Editing a minibinder against an HTH asnC-type domain-containing protein

The target was an HTH asnC-type domain-containing protein.

Target sequence: MGLDSTDRAILRELQRDGRMSYAGLGAAVGLSAPAVRQRVRRLTETGVLQVAGIVDPLALGRPVMALLGIRAGGDLRAVADALAELGEVTRVAVTAGSFQLFAEVACVSARALLDLVEDRVKSIDGVTSCEPFPYFSLHHHTPQIP

Starting binder sequence: GISYQSLSLSPSNIELLRDIFEAMRVATVEGDKEKAKRILRRRIRKLKKAGNENYKIALDYLEALQ

In silico complex, binder last:
Amino acid sequence: MGLDSTDRAILRELQRDGRMSYAGLGAAVGLSAPAVRQRVRRLTETGVLQVAGIVDPLALGRPVMALLGIRAGGDLRAVADALAELGEVTRVAVTAGSFQLFAEVACVSARALLDLVEDRVKSIDGVTSCEPFPYFSLHHHTPQIP
Amino acid sequence: GISYQSLSLSPSNIELLRDIFEAMRVATVEGDKEKAKRILRRRIRKLKKAGNENYKIALDYLEALQ
């Protein structure tokens, strides 16, 4: 699947303002609203584009955020699925290197973070270690969405 | 509640972050909660002596290890 210059222009506009109307996008990129809508539909359906609201975890009462570095063996997809079922987990990535997975978490307290790591993540079959990297600052949250 | 996302990235706050990370790693990877507590207590004393209110962040982690 390839992205043409018009697709890229649409994506850039939506990164700036994810709520821009199809008419507004059309004016910005030189297309009719129906033509933009068809392109946006395709970009969304193929998974290139996701438009979502970003909610500050602090506003939800989850001020303790961390990245978890997870070492695991065996079926890494099954591990990722198990991680995704945990309510505190906001993102899971399978990766290469010293860690096999990263998970972003937002917890109600430092106690909740420690309990999540010690009692729940480490209990997932295949997980051999879990190392938390508590967040101090979020300098850039791109998109204003995940 | 405690907010971690608004701390400035001063040298003092970076040292605090480093000690919180190391304490959490020692507790969760090495399984040595007593060493983790010592790391946090030392940082808390330094910040209190300097009049730096950010010691309260390390205190929350220390209390979670109790």

Everything said here about structures and binding outcomes was computed rather than measured.

Consider the first trial, M24A, which was predicted to worsen binding relative to the starting design. The edit cut a long, flexible, nonpolar side chain in the binder's first helix down to a methyl group. Neither design could be placed reliably on the target, so contacts could not explain the result. M24 stayed.

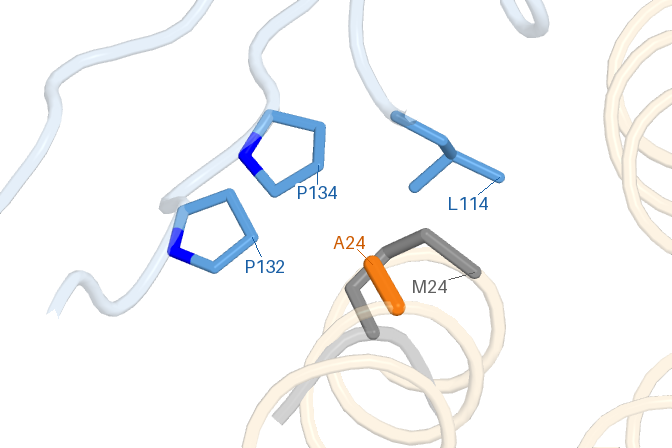
Binder edit M24A, with the old side chain in gray, the new one in orange, and target residues L114, P132 and P134 in blue. Here and below, any dashes link polar atoms that lie close in one sampled model; the text counts only contacts that most of the models share.

In the second trial, L7E and T28R together likely made the binder looser than the starting design. Both introduced charges, one in the loop near the binder's amino terminus and one in its first helix. The binding arrangement remained uncertain, leaving the cause unknown, and both edits were dropped.

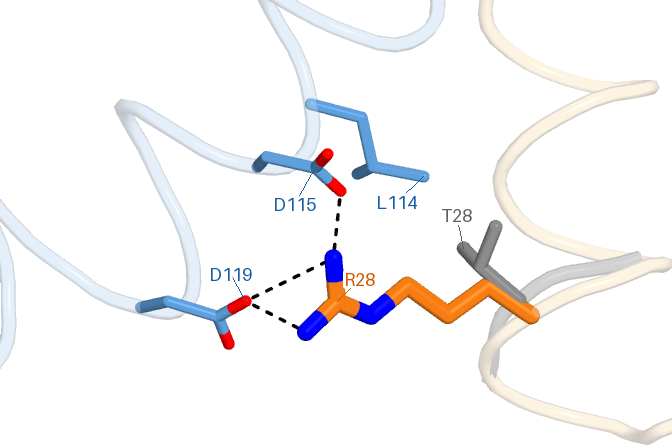
Binder edit T28R with target L114, D115 and D119, the old binder overlaid on the new pose.

Think of A27H, the third trial, as neutral for predicted binding. The larger, more polar histidine in the first helix only grazed target L114 and E118, perhaps too lightly to matter. The starting sequence remained the best design so far.

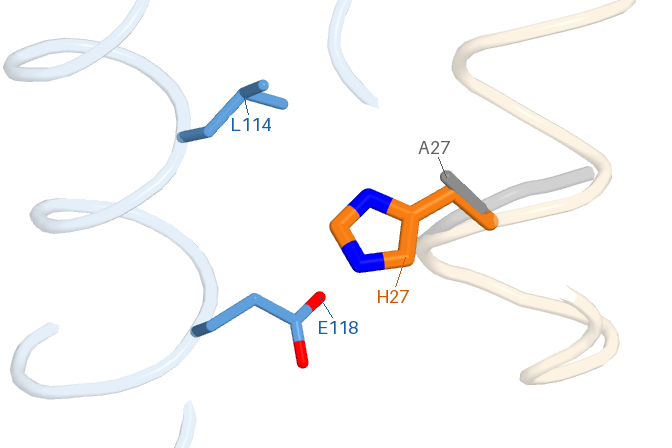
Binder edit A27H with target L114 and E118.

With D60E in the fourth trial, the binder was expected to bind about as tightly as before. This third-helix edit kept the negative charge and added one methylene group. The glutamate scarcely reached target A110, consistent with the lack of effect, and was not kept.

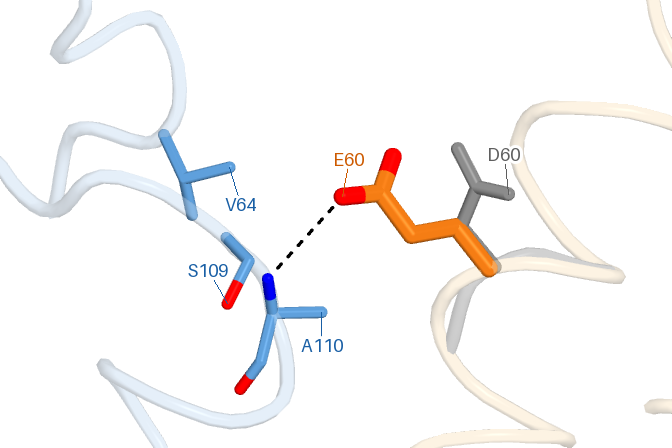
Binder edit D60E with target V64, S109 and A110.

The fifth trial paired L9V with L65D, which tended to worsen predicted binding. One edit shortened a leucine in the amino-terminal loop, while the other replaced a third-helix leucine with a charged group. No dependable model of the complex existed before or after to explain the decline. Both leucines stayed.

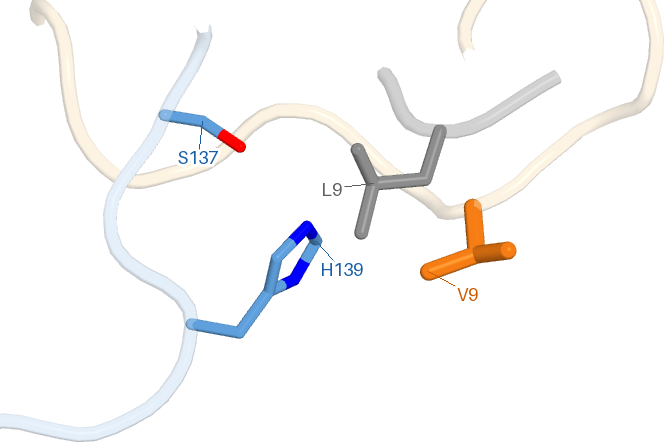
Binder edit L9V with target S137 and H139.

In the sixth trial, L17A likely made a tighter binder than the starting design. The binder now took a defined position, with A17 in its first helix resting against target F136. A small side chain may have let the helix approach the aromatic ring more closely than leucine allowed. This became the best design so far.

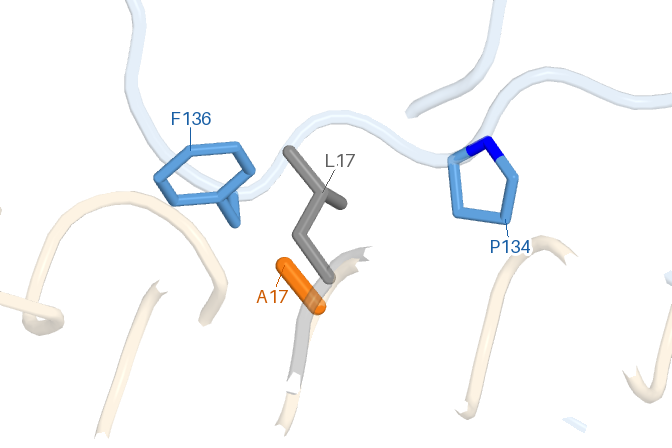
Binder edit L17A with target P134 and F136.

The seventh trial, D60I, amounted to a downgrade in predicted binding. Isoleucine, like aspartate, only brushed target A110, so the added nonpolar surface found little to cover. Elsewhere, binder Y4 lost its packing against target Y135, suggesting an effect on how the whole binder sat. D60 was retained.

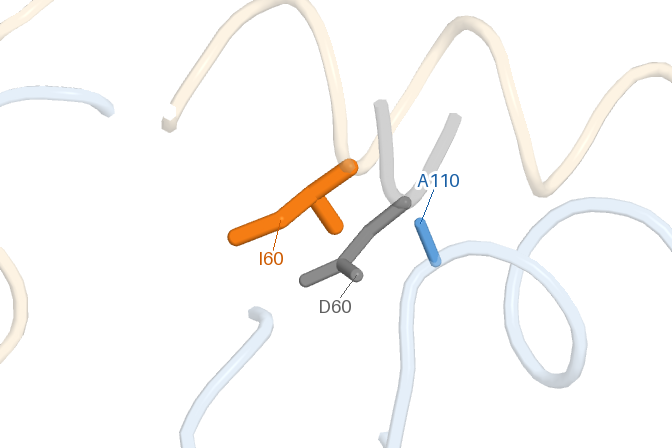
Binder edit D60I with target A110.

With D60L and A64K in the eighth trial, the binder was expected to bind far less tightly. In the third helix, D60 had hardly met target A110, whereas A64 had nestled against target A110 and R111 and made a backbone hydrogen bond to R111. The variant had no reliable placement. Lysine may have been too long for that space, or repelled by the arginine, but its effect was not separated from that of D60L. Neither edit was kept.

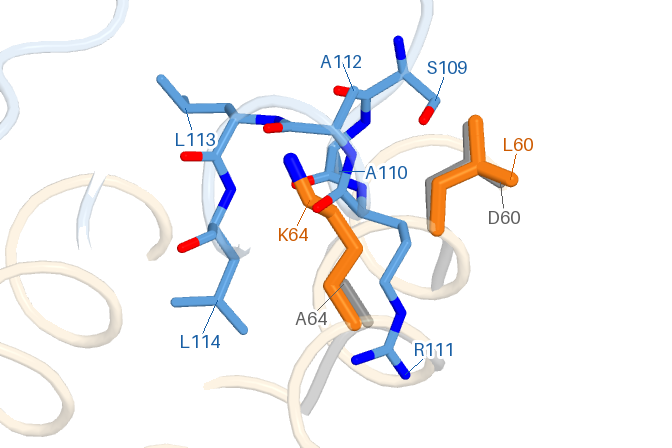
Binder edits A64K and D60L with target S109 through L114, the variant overlaid on the earlier design's pose.

In the ninth trial, L65D alone likely made the binder much looser than the best design so far. Binder L65 had only skimmed target L114, yet with aspartate the binding arrangement became uncertain. So light a contact did not explain the loss. A charge here may have disturbed the third helix or been costly to bring near a nonpolar surface. L65 stayed.

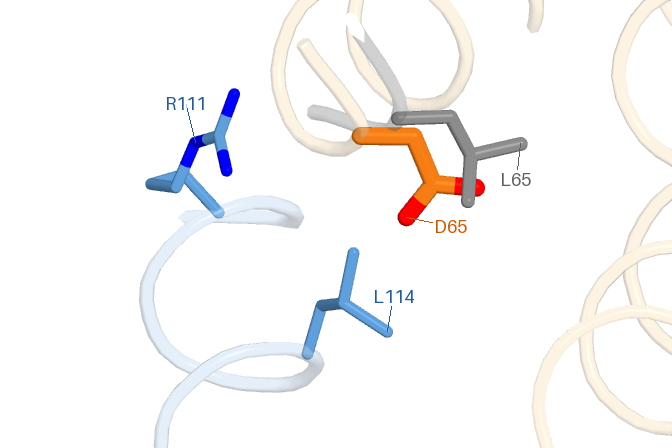
Binder edit L65D with target R111 and L114, the variant overlaid on the earlier design's pose.

Think of the tenth trial, Y4H with S6N, as an upgrade to predicted binding. In the binder's loop, Y4 had lain against target M65 and the stretch from Y135 to L138. The smaller H4 instead met target V64 and formed a backbone-to-backbone hydrogen bond with target P63. Binder S6 had lacked a steady partner, while N6 lightly touched target L58 and F136. The loop may have found a better alignment along the target, though neither edit could be credited alone. Both were carried forward.

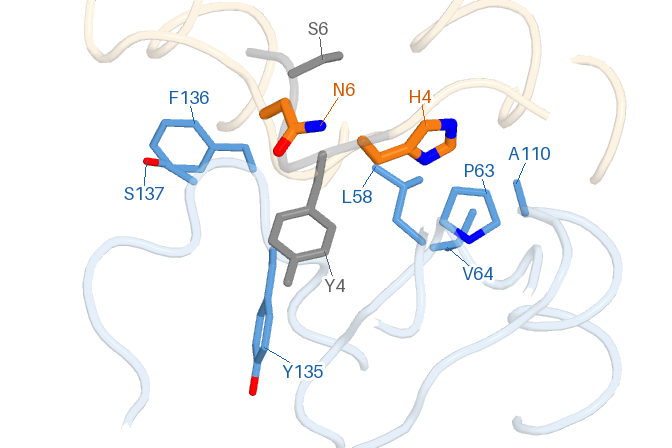
Binder edits Y4H and S6N with target residues including L58, P63, V64, Y135 and F136.

With F21V in the eleventh trial, the binder was expected to bind more tightly. Both side chains packed against target F133 from the first helix, but with valine present, binder T28 gained a hydrogen bond to the backbone of target C130. Removing the bulky ring plausibly let the helix settle along this target strand. V21 joined the best design so far.

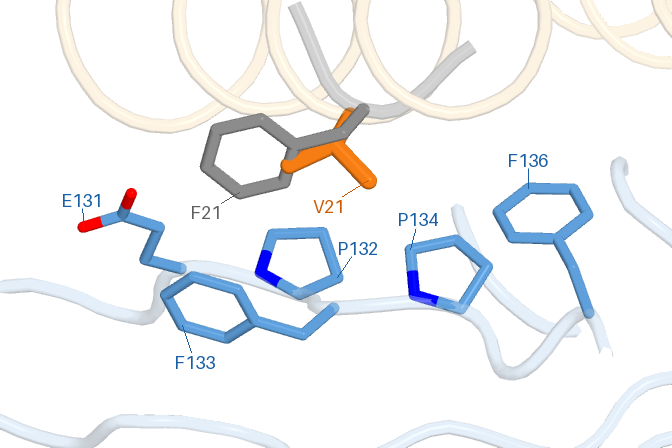
Binder edit F21V with target E131, P132, F133, P134 and F136.

Consider R25Y, the twelfth trial, which worsened modelled binding. Tyrosine still lay against target E131, as the first-helix arginine had, but offered no positive charge to complement the glutamate. The hydrogen bond from binder T28 to target C130 also disappeared. Lost charge attraction or a helix displaced by the stiff ring could have been responsible. R25 stayed.

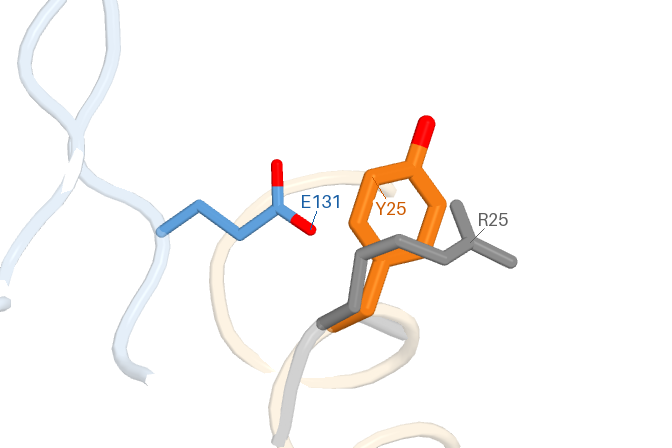
Binder edit R25Y with target E131.

In the thirteenth trial, S8P and K33Y likely made the binder tighter than the best design so far. Binder loop position 8 had no lasting target contact as either serine or proline. K33 in the second helix had none either, but Y33 packed against target L114 and hydrogen-bonded to target E118, while binder L65 gave up the packing it had by then acquired against L114. Tyrosine's ring and hydroxyl seemed well suited to this mixed nonpolar and acidic patch, although proline could also have helped by stiffening the loop. Both edits were kept.

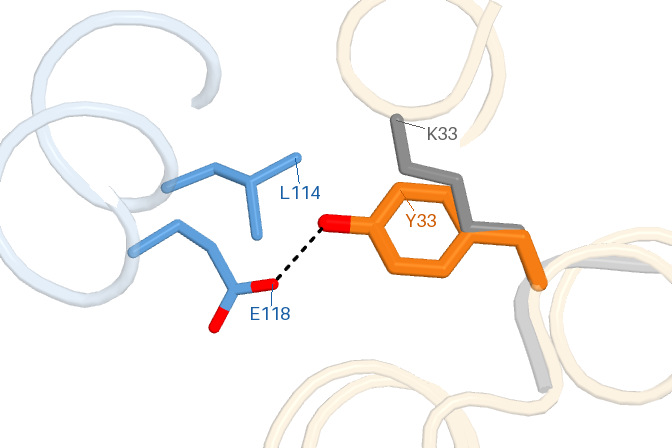
Binder edit K33Y with target L114 and E118.

The fourteenth trial, Y61F with A64R, was a large downgrade to predicted binding. In the third helix, Y61 had rested on target A110 and P134, and A64 on target A110 and R111. Afterward, the binder could no longer be placed with confidence. As in the eighth trial, a long positive side chain at binder position 64 may have crowded or repelled target R111, but loss of the tyrosine hydroxyl could have contributed. Both edits were discarded.

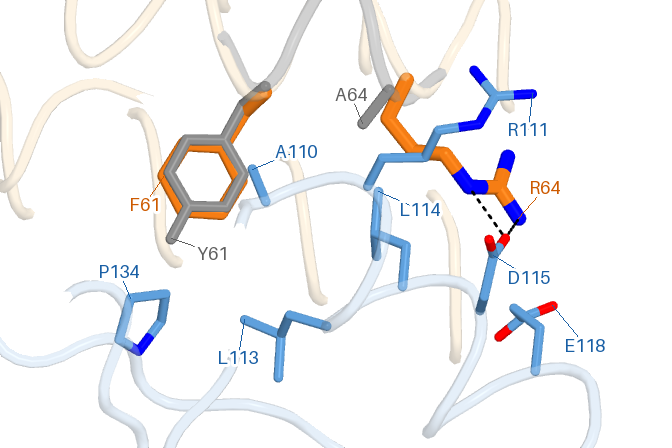
Binder edits A64R and Y61F with target residues including A110, R111, L114 and P134.

With Q5F in the fifteenth trial, the binder was expected to bind about as tightly. In the loop, Q5 had packed against target P63, M65 and L138 and hydrogen-bonded to the backbones of P63 and L138. Phenylalanine lost those bonds and lay against target L58, M65 and L138. Nonpolar contact apparently made up for the polar bonds without surpassing them, and Q5 stayed.

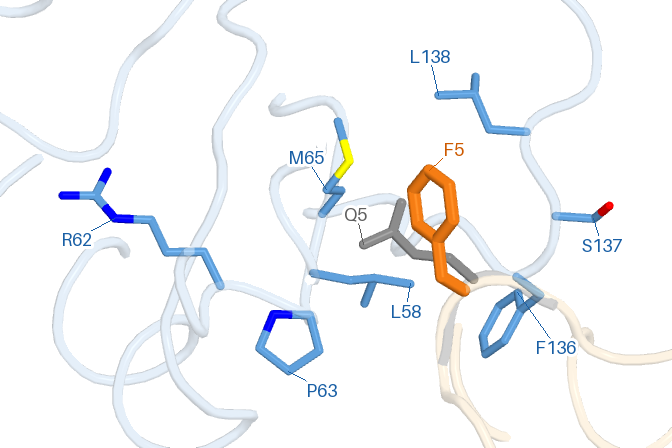
Binder edit Q5F with target residues including L58, P63, M65 and L138.

Consider I20V, the sixteenth trial, which left predicted binding about the same. Valine, one carbon smaller, preserved the first helix's contact with target F136 at this position, suggesting that the extra carbon contributed little. The best design so far kept I20.

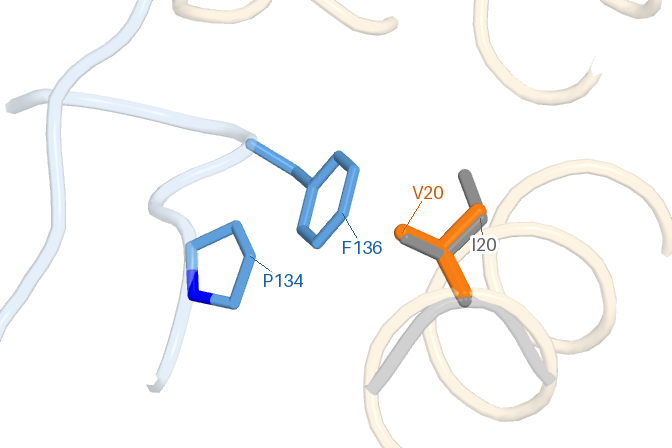
Binder edit I20V with target P134 and F136.

In the seventeenth trial, L7F and Y61M likely made a looser binder. L7 had both packed against target F136 and paired with its backbone, whereas F7 kept only the packing. Binder M61 still met target A110 but lacked the tyrosine's contact with target P134. Although binder M24 gained a contact with target L113, H4 left target V64 and Q5 lost its backbone bond to target L138. A displaced loop, the missing ring at position 61, or both could have accounted for the result. Neither edit was kept.

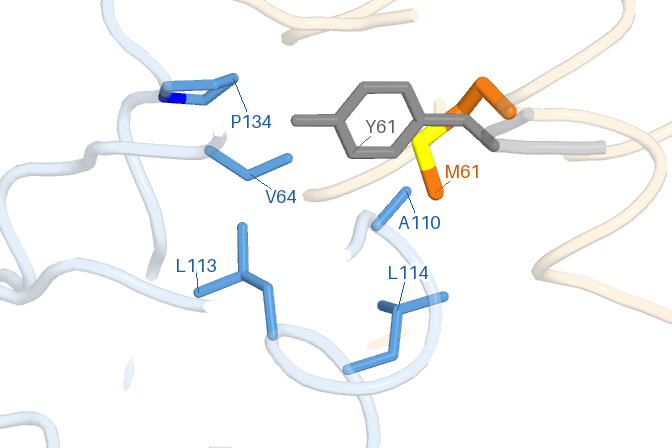
Binder edit Y61M with target V64, A110, L113, L114 and P134.

Think of L7E with A17S, the eighteenth trial, as a downgrade to computed binding. Binder S17 still rested against target F136, as alanine had, but E7 lost both the leucine's packing and its backbone bond to that residue. Binder I20 also left F136, and H4 left target V64. A charge beside the aromatic ring seemed the likelier cause, though the serine's part was not isolated. L7 and A17 stayed.

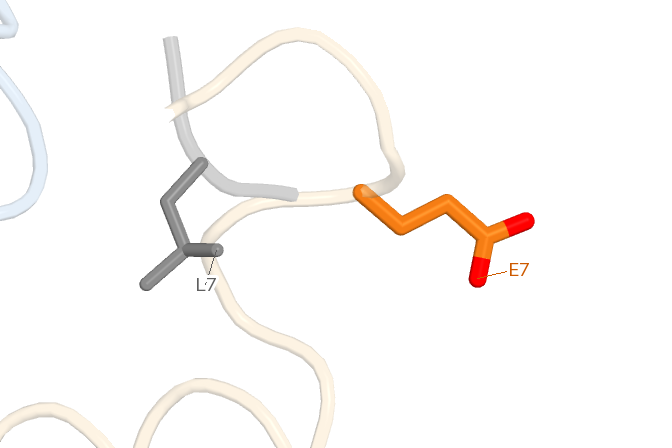
Binder edit L7E, the old binder overlaid on the new pose, with no target residue near enough to be drawn.

With N6T and T28V in the nineteenth trial, the binder was expected to bind less tightly. Binder N6 had by then formed a backbone-to-backbone hydrogen bond with target F136, which T6 merely brushed. V28 preserved the threonine's packing against target V117, E118 and P132 and its backbone bond to target K122, but, lacking a hydroxyl, lost the bond to target C130. Either missing hydrogen bond could have mattered, and both edits were dropped.

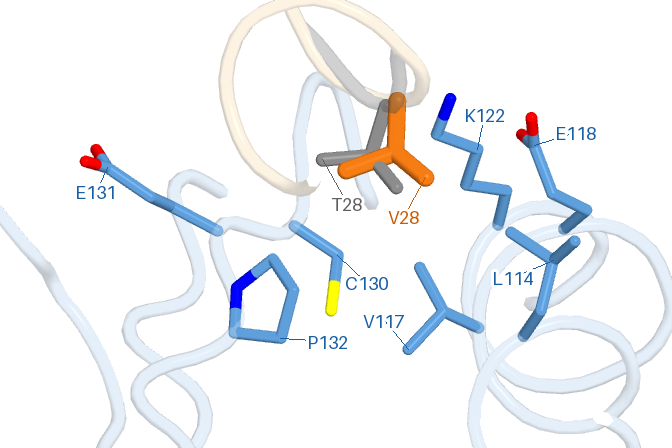
Binder edit T28V with target residues including V117, E118, K122, C130 and P132.

The best design overall came from the thirteenth trial and carried Y4H, S6N, S8P, L17A, F21V and K33Y. It was predicted to bind far better than the starting design, and its interface was modelled with confidence.

Final binder sequence: GISHQNLPLSPSNIELARDIVEAMRVATVEGDYEKAKRILRRRIRKLKKAGNENYKIALDYLEALQ

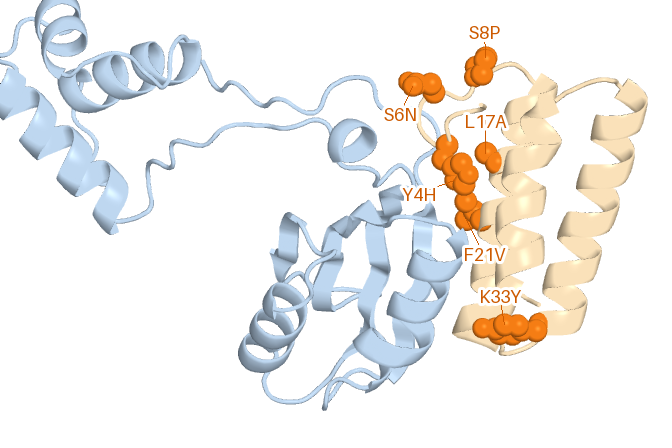
The whole final complex, with the target in pale blue, the binder in pale orange, and side chains that differ from the start as orange spheres.

The predictions favored a binder whose amino-terminal loop paired with the target's backbone, through Q5 at target L138 and through N6 and L7 at target F136, with H4 resting against target V64. They favored modest nonpolar side chains around the target's aromatic rings: L7, A17 and I20 at F136, and V21 at F133. Phenylalanine at binder position 5 and valine at 20 were tolerated. Farther along, the preferred binder placed the positive R25 beside target E131, the hydroxyl of T28 at the backbone of target C130, and the ring and hydroxyl of Y33 at target L114 and E118. Its third helix set the aromatic Y61 against target A110 and P134 and the small A64 against target A110 and R111.

On the evidence of single edits, the predictions favored avoiding the bulkier original residues at binder positions 17 and 21, alanine at 24, tyrosine at 25, isoleucine at 60 and especially aspartate at 65. With less certainty, because these edits came in pairs, they also argued against glutamate or phenylalanine at 7, removing the hydroxyl at 28, replacing the tyrosine at 61, and long positive side chains at 64.